# Designing a minibinder against Cmr5

The target was Cmr5 from Bacillota, a protein associated with the CRISPR type III-B/RAMP module. Its binding site combined the N-terminus, several loops and parts of the neighbouring helices, and the binder was a helical protein of 65 residues.

Target sequence: MKITIEMSEVAYEIAKKVYSGKHTRTEGKIEINKITGMNEGSAQAFITIFLAMMNGEVYKRAFNNETNRLLFERIKRDFGNEYYIKALDAAQQHVYYYSTLDKGNLVGLQSIINEMRS

Starting binder sequence: MIEQVKKQLKQVEDMMDQAMIASPAELKAMYNAAGVKNEDEYFDMLLSMQAKLEERLARLEQEQQ

Folding the sequences together gives this model.
Amino acid sequence: MKITIEMSEVAYEIAKKVYSGKHTRTEGKIEINKITGMNEGSAQAFITIFLAMMNGEVYKRAFNNETNRLLFERIKRDFGNEYYIKALDAAQQHVYYYSTLDKGNLVGLQSIINEMRS
Amino acid sequence: MIEQVKKQLKQVEDMMDQAMIASPAELKAMYNAAGVKNEDEYFDMLLSMQAKLEERLARLEQEQQ
């Protein structure tokens, strides 16, 4: 089964419930898994990354570039420019963090960040 | 050569998608076959592969100009 835009959209909506306090991280992880089929490890990572983006904090696990675009766009839509900038700052910190690991450089994500800040 | 790199990048992206929806047992089989110790290391490996392919593609596309 392939990740769809609908699956990522549902995961995002559930992550917002965790952010607002309506769900614990465990409740959110289980609900994402039940509704979308995303495994619990990936669902937990999705929630962790979203929460880091909302706080402008570095995160250390990543999704593909399509998922990153969705998160930035939805955060701007639902939380406005202040949180959009925080999310882009978190992703920029992730790019810098990853560059220290000697595993390659996230040029795709950096390109997305540059595009969205302009 | 650009087309081969694009194909490889698509394959890595597909592996990432499959790992995200894999059951716990399937994911364990995937990371064990890859020779890494857990799911976090498996996703780290896939991200590294994606990053290196993206860098190669960018260089090849620059050279084509």
């Amino acid at each position: 089964m392939k990740i769809t835009i609908e699956m990522s959209e549902v995961a995002y909506e559930i992550a917002k419930k965790v952010y607002s306090g309506k769900h614990t991280r465990t409740e959110g992880k289980i609900e994402i898994n039940k509704i979308t089929g995303m495994n619990e490890g990936s669902a937990q990572a999705f929630i962790t990354i979203f929460l880091a983006m909302m706080n402008g904090e570095v995160y250390k696990r990543a999704f593909n570039n399509e998922t990153n675009r969705l998160l930035f766009e939805r955060i701007k839509r639902d939380f406005g420019n202040e949180y959009y900038i925080k999310a882009l700052d978190a992703a920029q910190q992730h790019v810098y963090y990853y560059s220290t690991l000697d595993k390659g450089n996230l040029v795709g994500l950096q390109s997305i960040i540059n595009e969205m800040r302009s | 050569m650009i087309e081969q790199v694009k194909k490889q990048l698509k394959q890595v992206e597909d592996m990432m998608d499959q790992a995200m929806i894999a059951s716990p047992a399937e994911l364990k089989a995937m990371y064990n076959a890859a020779g890494v110790k857990n799911e976090d290391e498996y996703f780290d490996m896939l991200l590294s592969m994606q990053a290196k392919l993206e860098e190669r593609l960018a260089r090849l596309e620059q050279e084509q100009q």

All structures and outcomes here were computed rather than measured, so real binding may differ. Each mutant was made from, and compared with, the best design up to that point, called the reference.

1. Binder Ala51, which lay in helix 3 against target Gly104, was changed to Leu. Carrying this substitution, the binder was predicted to bind less well than the reference, and Ala stayed. The mutant could not be placed reliably on the target, so no contacts explained the loss, though leucine may have been too bulky so near the target backbone.

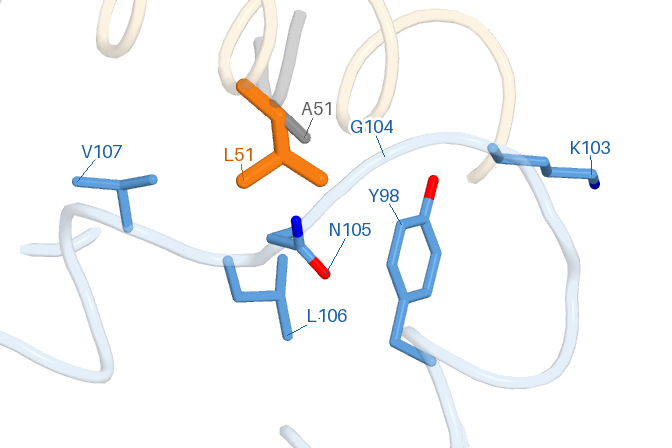
Binder Ala51 to Leu, with the old side chain in gray, the new one in orange, and target residues, including Gly104 and Leu106, in blue. Each close-up shows one of several predicted models, with close polar atoms joined by dashes; only those that persist from model to model count as bonds in the text.

2. Binder Leu47 in helix 3 rested against target Tyr98 and Leu106. Leu47 to Tyr, compared with the reference, was predicted to enhance affinity greatly, and this mutant became the reference. Tyrosine kept those contacts, reached target Ala62 and hydrogen-bonded to His94, while binder Met20 lost touch with target Met38. A ring tipped with a hydroxyl probably suited this largely hydrophobic patch with its polar histidine.

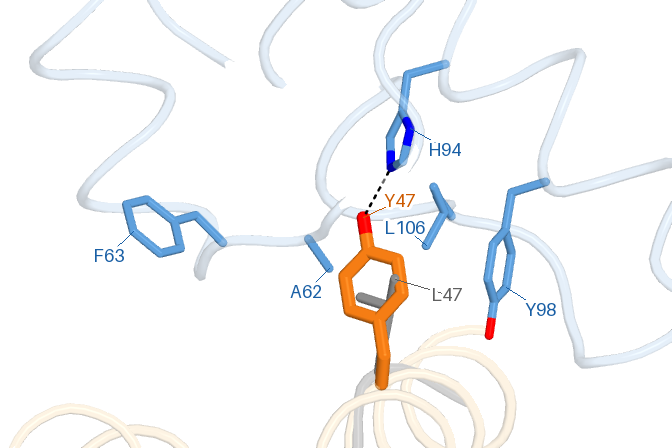
Binder Leu47 to Tyr, with target Ala62, His94, Tyr98 and Leu106.

3. Binder Glu54 in helix 3 hydrogen-bonded to target Asn65 and the backbone of Gly108. Predicted binding strength for the Glu54 to Ala mutant was lower than for the reference, so Glu was kept. Alanine only grazed target Val107, and the loss of the hydrogen bonds was the likely cost.

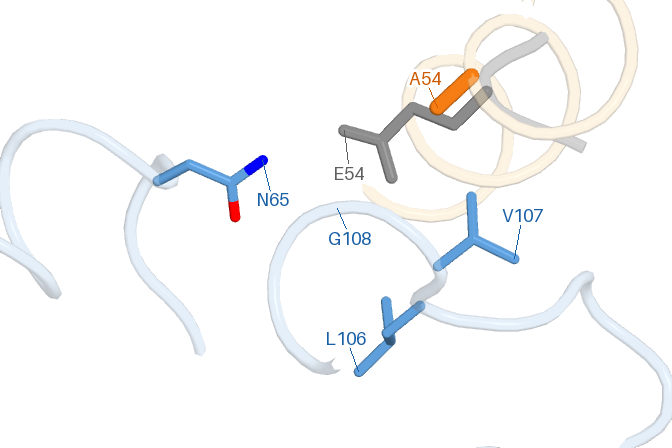
Binder Glu54 to Ala, with target Asn65, Val107 and Gly108.

4. Binder Asp17 in helix 1 hydrogen-bonded to target Asn64. Carrying Asp17 to Ser, the binder improved on the reference in modelled binding and replaced it. Serine lay against target Lys2 and formed a backbone-to-backbone hydrogen bond with Ile3, while binder Asp14 regained a salt bridge to Lys2 seen in the starting design. The smaller, neutral residue may have let the helix settle against the target's N-terminus.

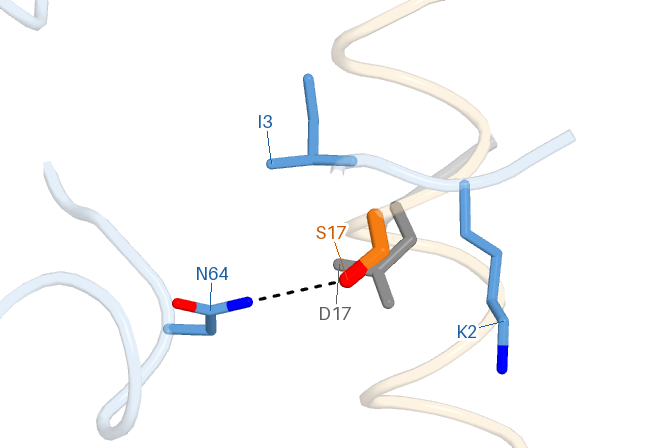
Binder Asp17 to Ser, with target Lys2, Ile3 and Asn64.

5. Binder Asp14 in helix 1 formed that salt bridge with target Lys2. Asp14 to Glu was predicted to preserve the affinity of the reference and was not adopted. Glutamate kept the bridge and also leaned on the lysine, which was no longer close to binder Lys10. Either length of acidic side chain apparently served.

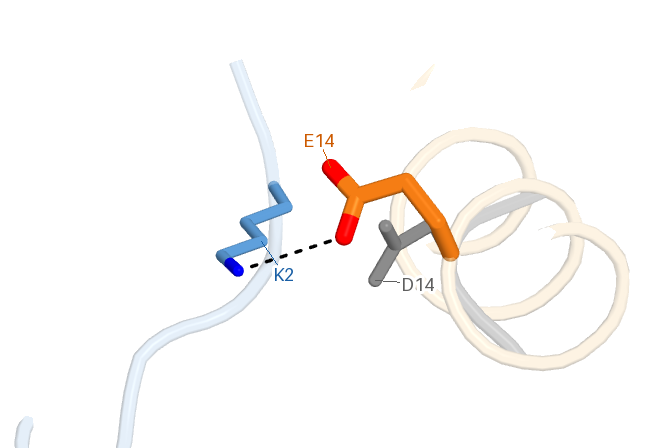
Binder Asp14 to Glu, beside target Lys2.

6. Binder Met20 in helix 1 sat among target Ile3, Ser42 and Phe63, its backbone hydrogen-bonded to Asn39. Computed binding strength for the Met20 to Tyr mutant was higher than for the reference, and the substitution was carried forward. Tyrosine retained these interactions, touched target Asn64 and hydrogen-bonded to its backbone, while binder Leu27 in helix 2 met target Asn39. The gain plausibly came from adding a polar anchor while still filling the pocket.

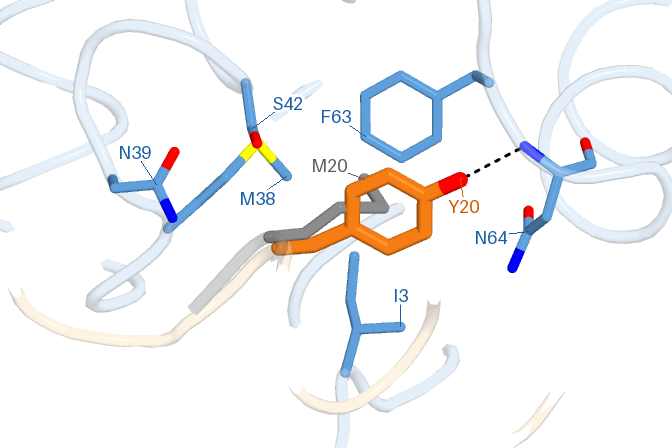
Binder Met20 to Tyr, with target Ile3, Asn39, Ser42, Phe63 and Asn64.

7. Binder Ser48 in helix 3 hydrogen-bonded through its backbone to target Tyr98 and through its hydroxyl to the backbone of Lys103. Carrying Ser48 to Ala, the binder was essentially unchanged in predicted binding, and the reference stood. Only the bond to Tyr98 remained, suggesting that the serine hydroxyl contributed little.

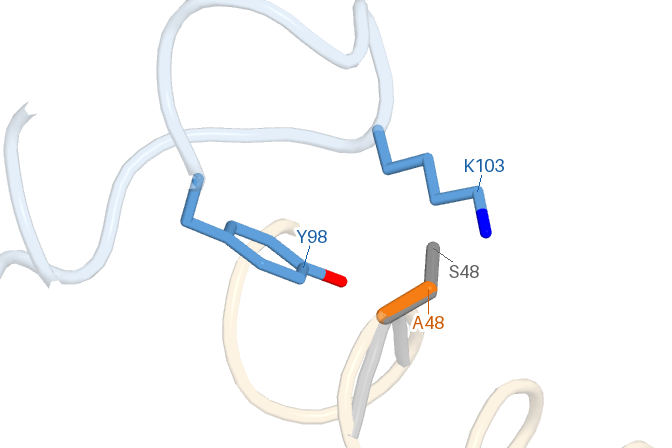
Binder Ser48 to Ala, with target Tyr98 and Lys103.

8. Binder Glu54 now hydrogen-bonded to target Asn65 and the backbones of Val107 and Gly108. Glu54 to Leu, compared with the reference, was predicted to reduce affinity sharply and was discarded. Leucine merely brushed those residues. Elsewhere, binder Ser17 lost its bond to target Ile3, binder Leu27 left target Asn39, and binder Glu55 shifted from target Gly104 to Val107. As with alanine, the likely problem was a side chain unable to accept hydrogen bonds.

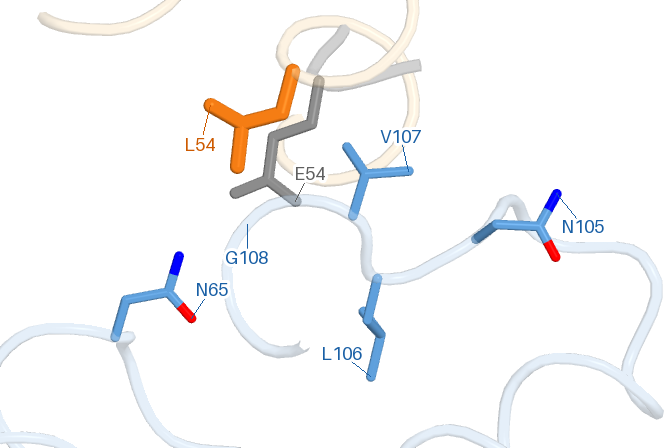
Binder Glu54 to Leu, with target Asn65, Val107 and Gly108.

9. Binder Ala58 in helix 3 made only glancing contact with target Val107. Modelled binding strength for the Ala58 to Tyr mutant was about level with the reference, so Ala stayed. The ring made fuller contact with Val107, but extra packing at this edge of the site seemed to add little.

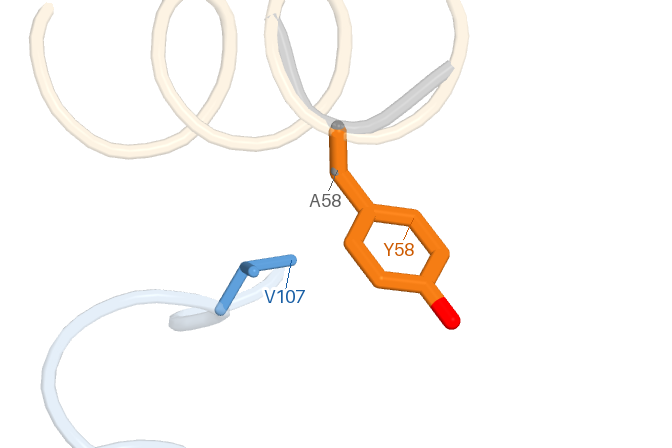
Binder Ala58 to Tyr, beside target Val107.

10. Binder Ile21 in helix 1 lay along target Met1, Lys2 and Ile3. Carrying Ile21 to Ala, the binder was expected to bind about as well as the reference, which was retained. Alanine lost Ile3 but still touched Met1 and Lys2, so a large hydrophobic side chain appeared unnecessary here.

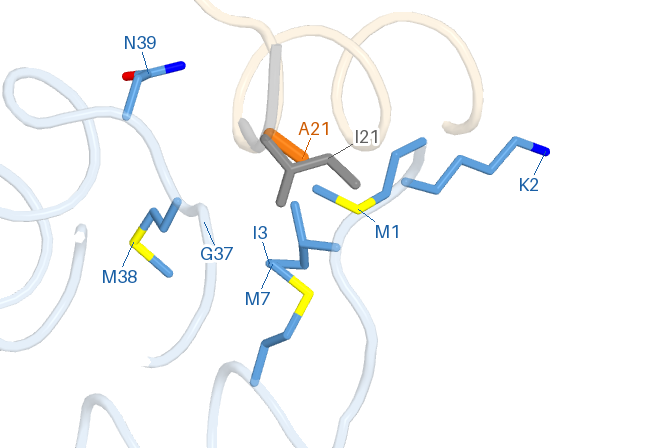
Binder Ile21 to Ala, with target Met1, Lys2 and Ile3.

11. Binder Ala51 still rested on target Gly104. Ala51 to Ser, compared with the reference, was predicted to preserve affinity and was not taken forward. Serine touched target Gly104 and Leu106 and hydrogen-bonded to the backbones of Asn105 and Leu106. Unlike leucine, it was probably small enough to fit, although its new bonds may only have repaid the cost of removing water from the hydroxyl.

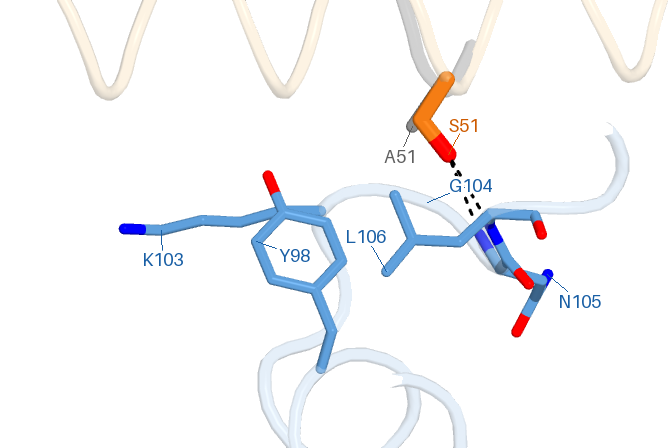
Binder Ala51 to Ser, with target Gly104, Asn105 and Leu106.

12. Binder Tyr47 nestled against target Ala62, Tyr98 and Leu106 and hydrogen-bonded to His94. Predicted binding strength for the Tyr47 to Ser mutant was far lower than for the reference, and Tyr stayed. No dependable bound arrangement emerged, leaving the new contacts unknown. Serine was presumably too short to fill the space or bring its hydroxyl to His94.

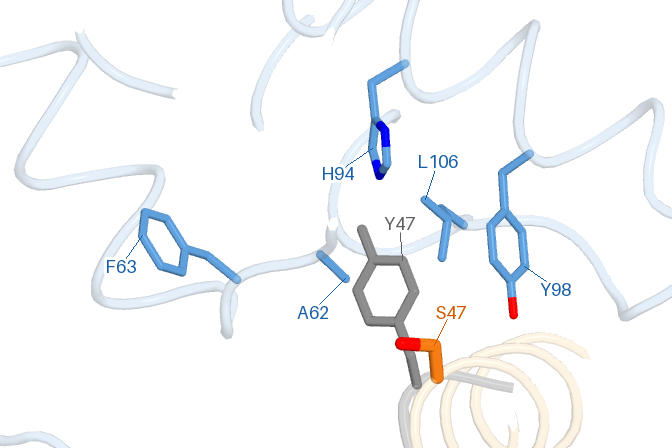
Binder Tyr47 to Ser, with target Ala62, His94, Tyr98 and Leu106.

13. Binder Lys10 in helix 1 held its positive charge near that of target Lys2. Carrying Lys10 to Glu, the binder was about unchanged in computed binding, and the reference stood. The reversal removed the like-charge pairing, but glutamate found no lasting partner on the target. Any repulsion had probably been weak, as is common between flexible side chains in water.

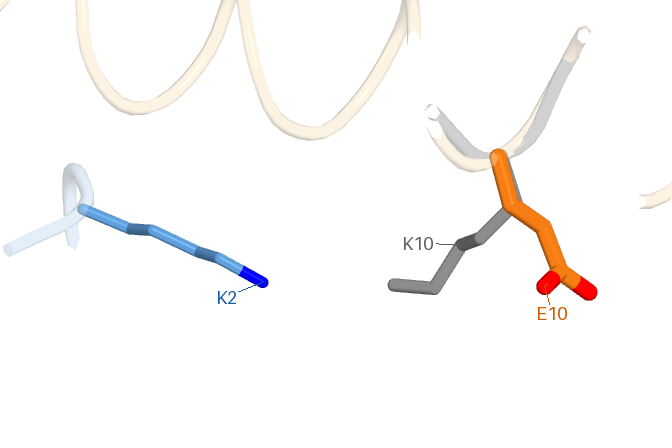
Binder Lys10 to Glu, beside target Lys2.

14. Binder Glu55 in helix 3 contacted target Gly104 and Asn105, hydrogen-bonding to the latter's backbone and side chain. Glu55 to Gln was predicted to preserve the affinity of the reference, so Glu remained. Glutamine gave up only the bond to the side chain, and binder Ala51 gained contact with target Asn105. The negative charge therefore seemed dispensable.

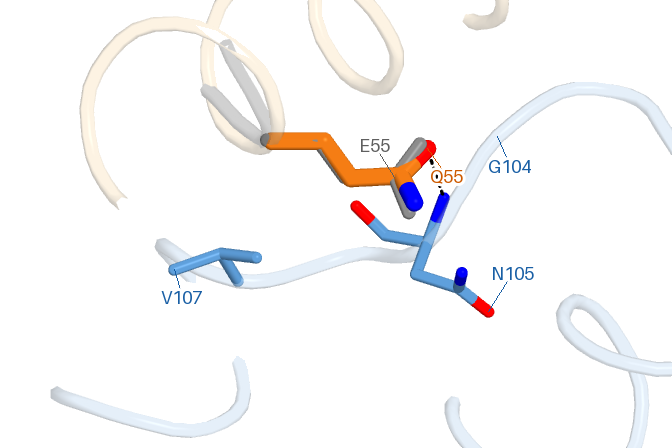
Binder Glu55 to Gln, with target Gly104, Asn105 and Val107.

15. Binder Tyr20 lay among target Ile3, Ser42, Phe63 and Asn64, bonding to the backbone of the last. Modelled binding strength for the Tyr20 to His mutant was roughly level with the reference, and Tyr was kept. Histidine held the backbone bonds to target Asn39, touched Ser42 and Phe63, and hydrogen-bonded to Ser42 and Asn64. The backbone of binder Glu13 also bonded to Asn64, while binder Ala51 met target Asn105 and binder Leu27 left Asn39. The new polar contacts may have offset the lost packing against Ile3.

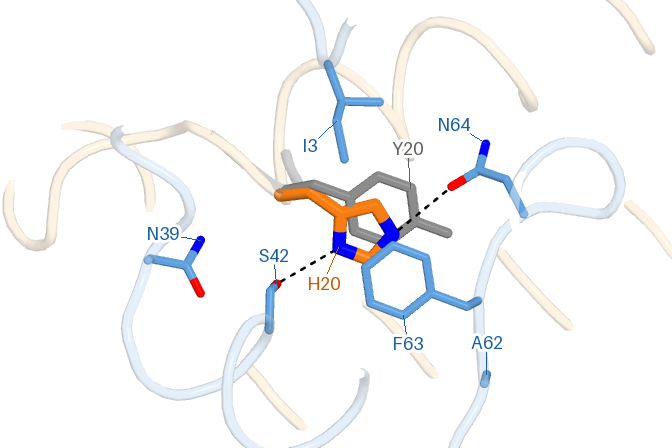
Binder Tyr20 to His, with target Ile3, Asn39, Ser42, Phe63 and Asn64.

16. Binder Gln18 in helix 1 leaned on target Lys2. Carrying Gln18 to Arg, the binder was predicted to bind much like the reference, which stayed in place. Arginine only skimmed target Met1 and Lys2, suggesting that little depended on this side chain.

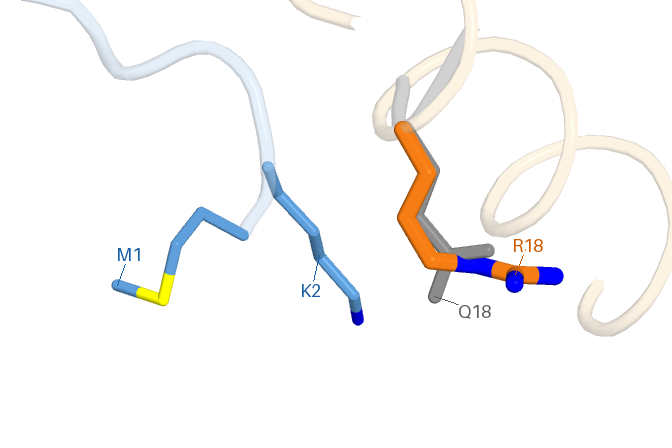
Binder Gln18 to Arg, with target Met1 and Lys2.

17. Binder Tyr20 still filled the pocket at target Ile3, Ser42 and Phe63 and bonded to Asn64. Tyr20 to Trp, compared with the reference, was predicted to reduce affinity greatly and was dropped. Tryptophan kept the pocket contacts and the backbone bonds to target Asn39 and reached Met38, but lost Asn64 entirely. Binder Met16 and Leu27 parted from target Asn64 and Asn39, respectively, although binder Phe43 and Tyr47 gained packing with target Arg61 and His94. The larger ring probably could not fit in a way that satisfied Asn64.

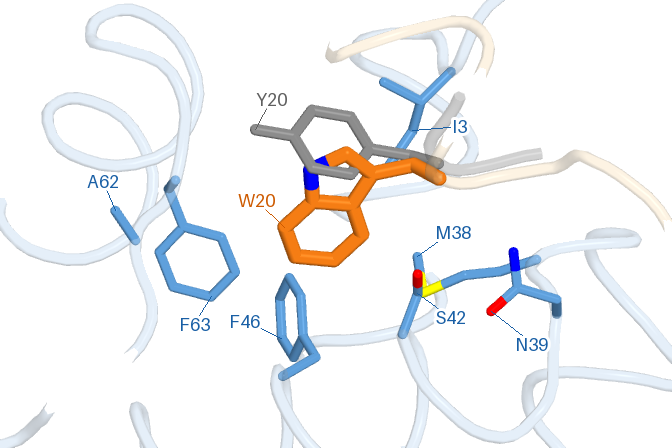
Binder Tyr20 to Trp, with target Ile3, Met38, Asn39, Ser42 and Phe63.

18. Binder Tyr47, which touched target Ala62, Tyr98 and Leu106 and bonded to His94, was returned to Leu. Computed binding strength for this mutant was far lower than for the reference, so Tyr was retained. Leucine kept the packing partners but lacked the hydrogen bond, while binder Ala51 met target Asn105 and binder Leu27 left target Asn39. This pointed to the His94 bond as important, though its effect could not be separated from that of the aromatic ring.

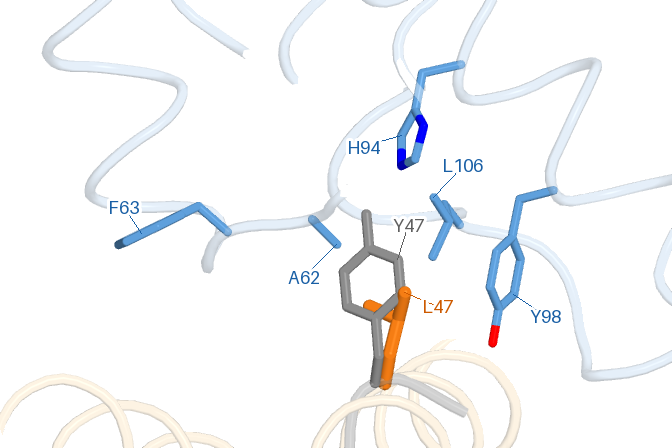
Binder Tyr47 to Leu, with target Ala62, His94, Tyr98 and Leu106.

The best design overall combined Leu47 to Tyr, Asp17 to Ser and Met20 to Tyr. It was predicted to bind far better than the starting design, and its interface was modelled with confidence.

Final binder sequence: MIEQVKKQLKQVEDMMSQAYIASPAELKAMYNAAGVKNEDEYFDMLYSMQAKLEERLARLEQEQQ

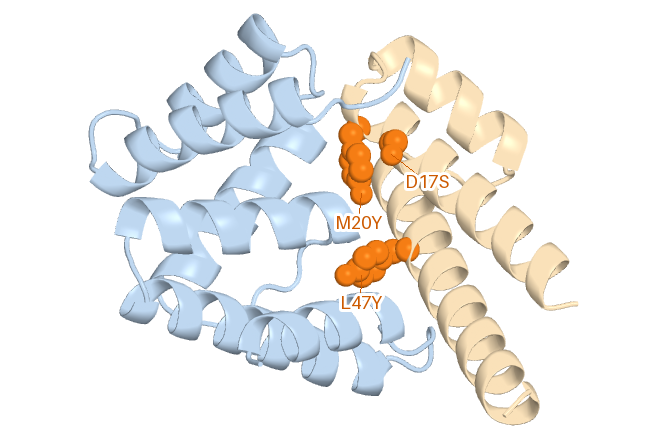
The whole final complex, with the target in pale blue, the binder in pale orange and the side chains that differ from the start as orange spheres.

The predictions favored an interface carried by binder positions 47, 20 and 54, each with a well-placed polar group. Position 47 did best with tyrosine, lying against target Ala62, Tyr98 and Leu106 and bonding to His94. Position 20 preferred a ring that bonded to target Asn64, either tyrosine or histidine. Position 54 called for glutamate to engage target Asn65 and the backbone around Gly108. Small residues suited the supporting positions, with serine preferred to aspartate at 17 and either alanine or serine accepted at 51.

The substitutions tried at binder positions 10, 14, 18, 21, 48, 55 and 58 made little difference to predicted binding. The predictions argued against leucine or serine at 47, tryptophan at 20, nonpolar residues at 54 and a side chain as bulky as leucine at 51.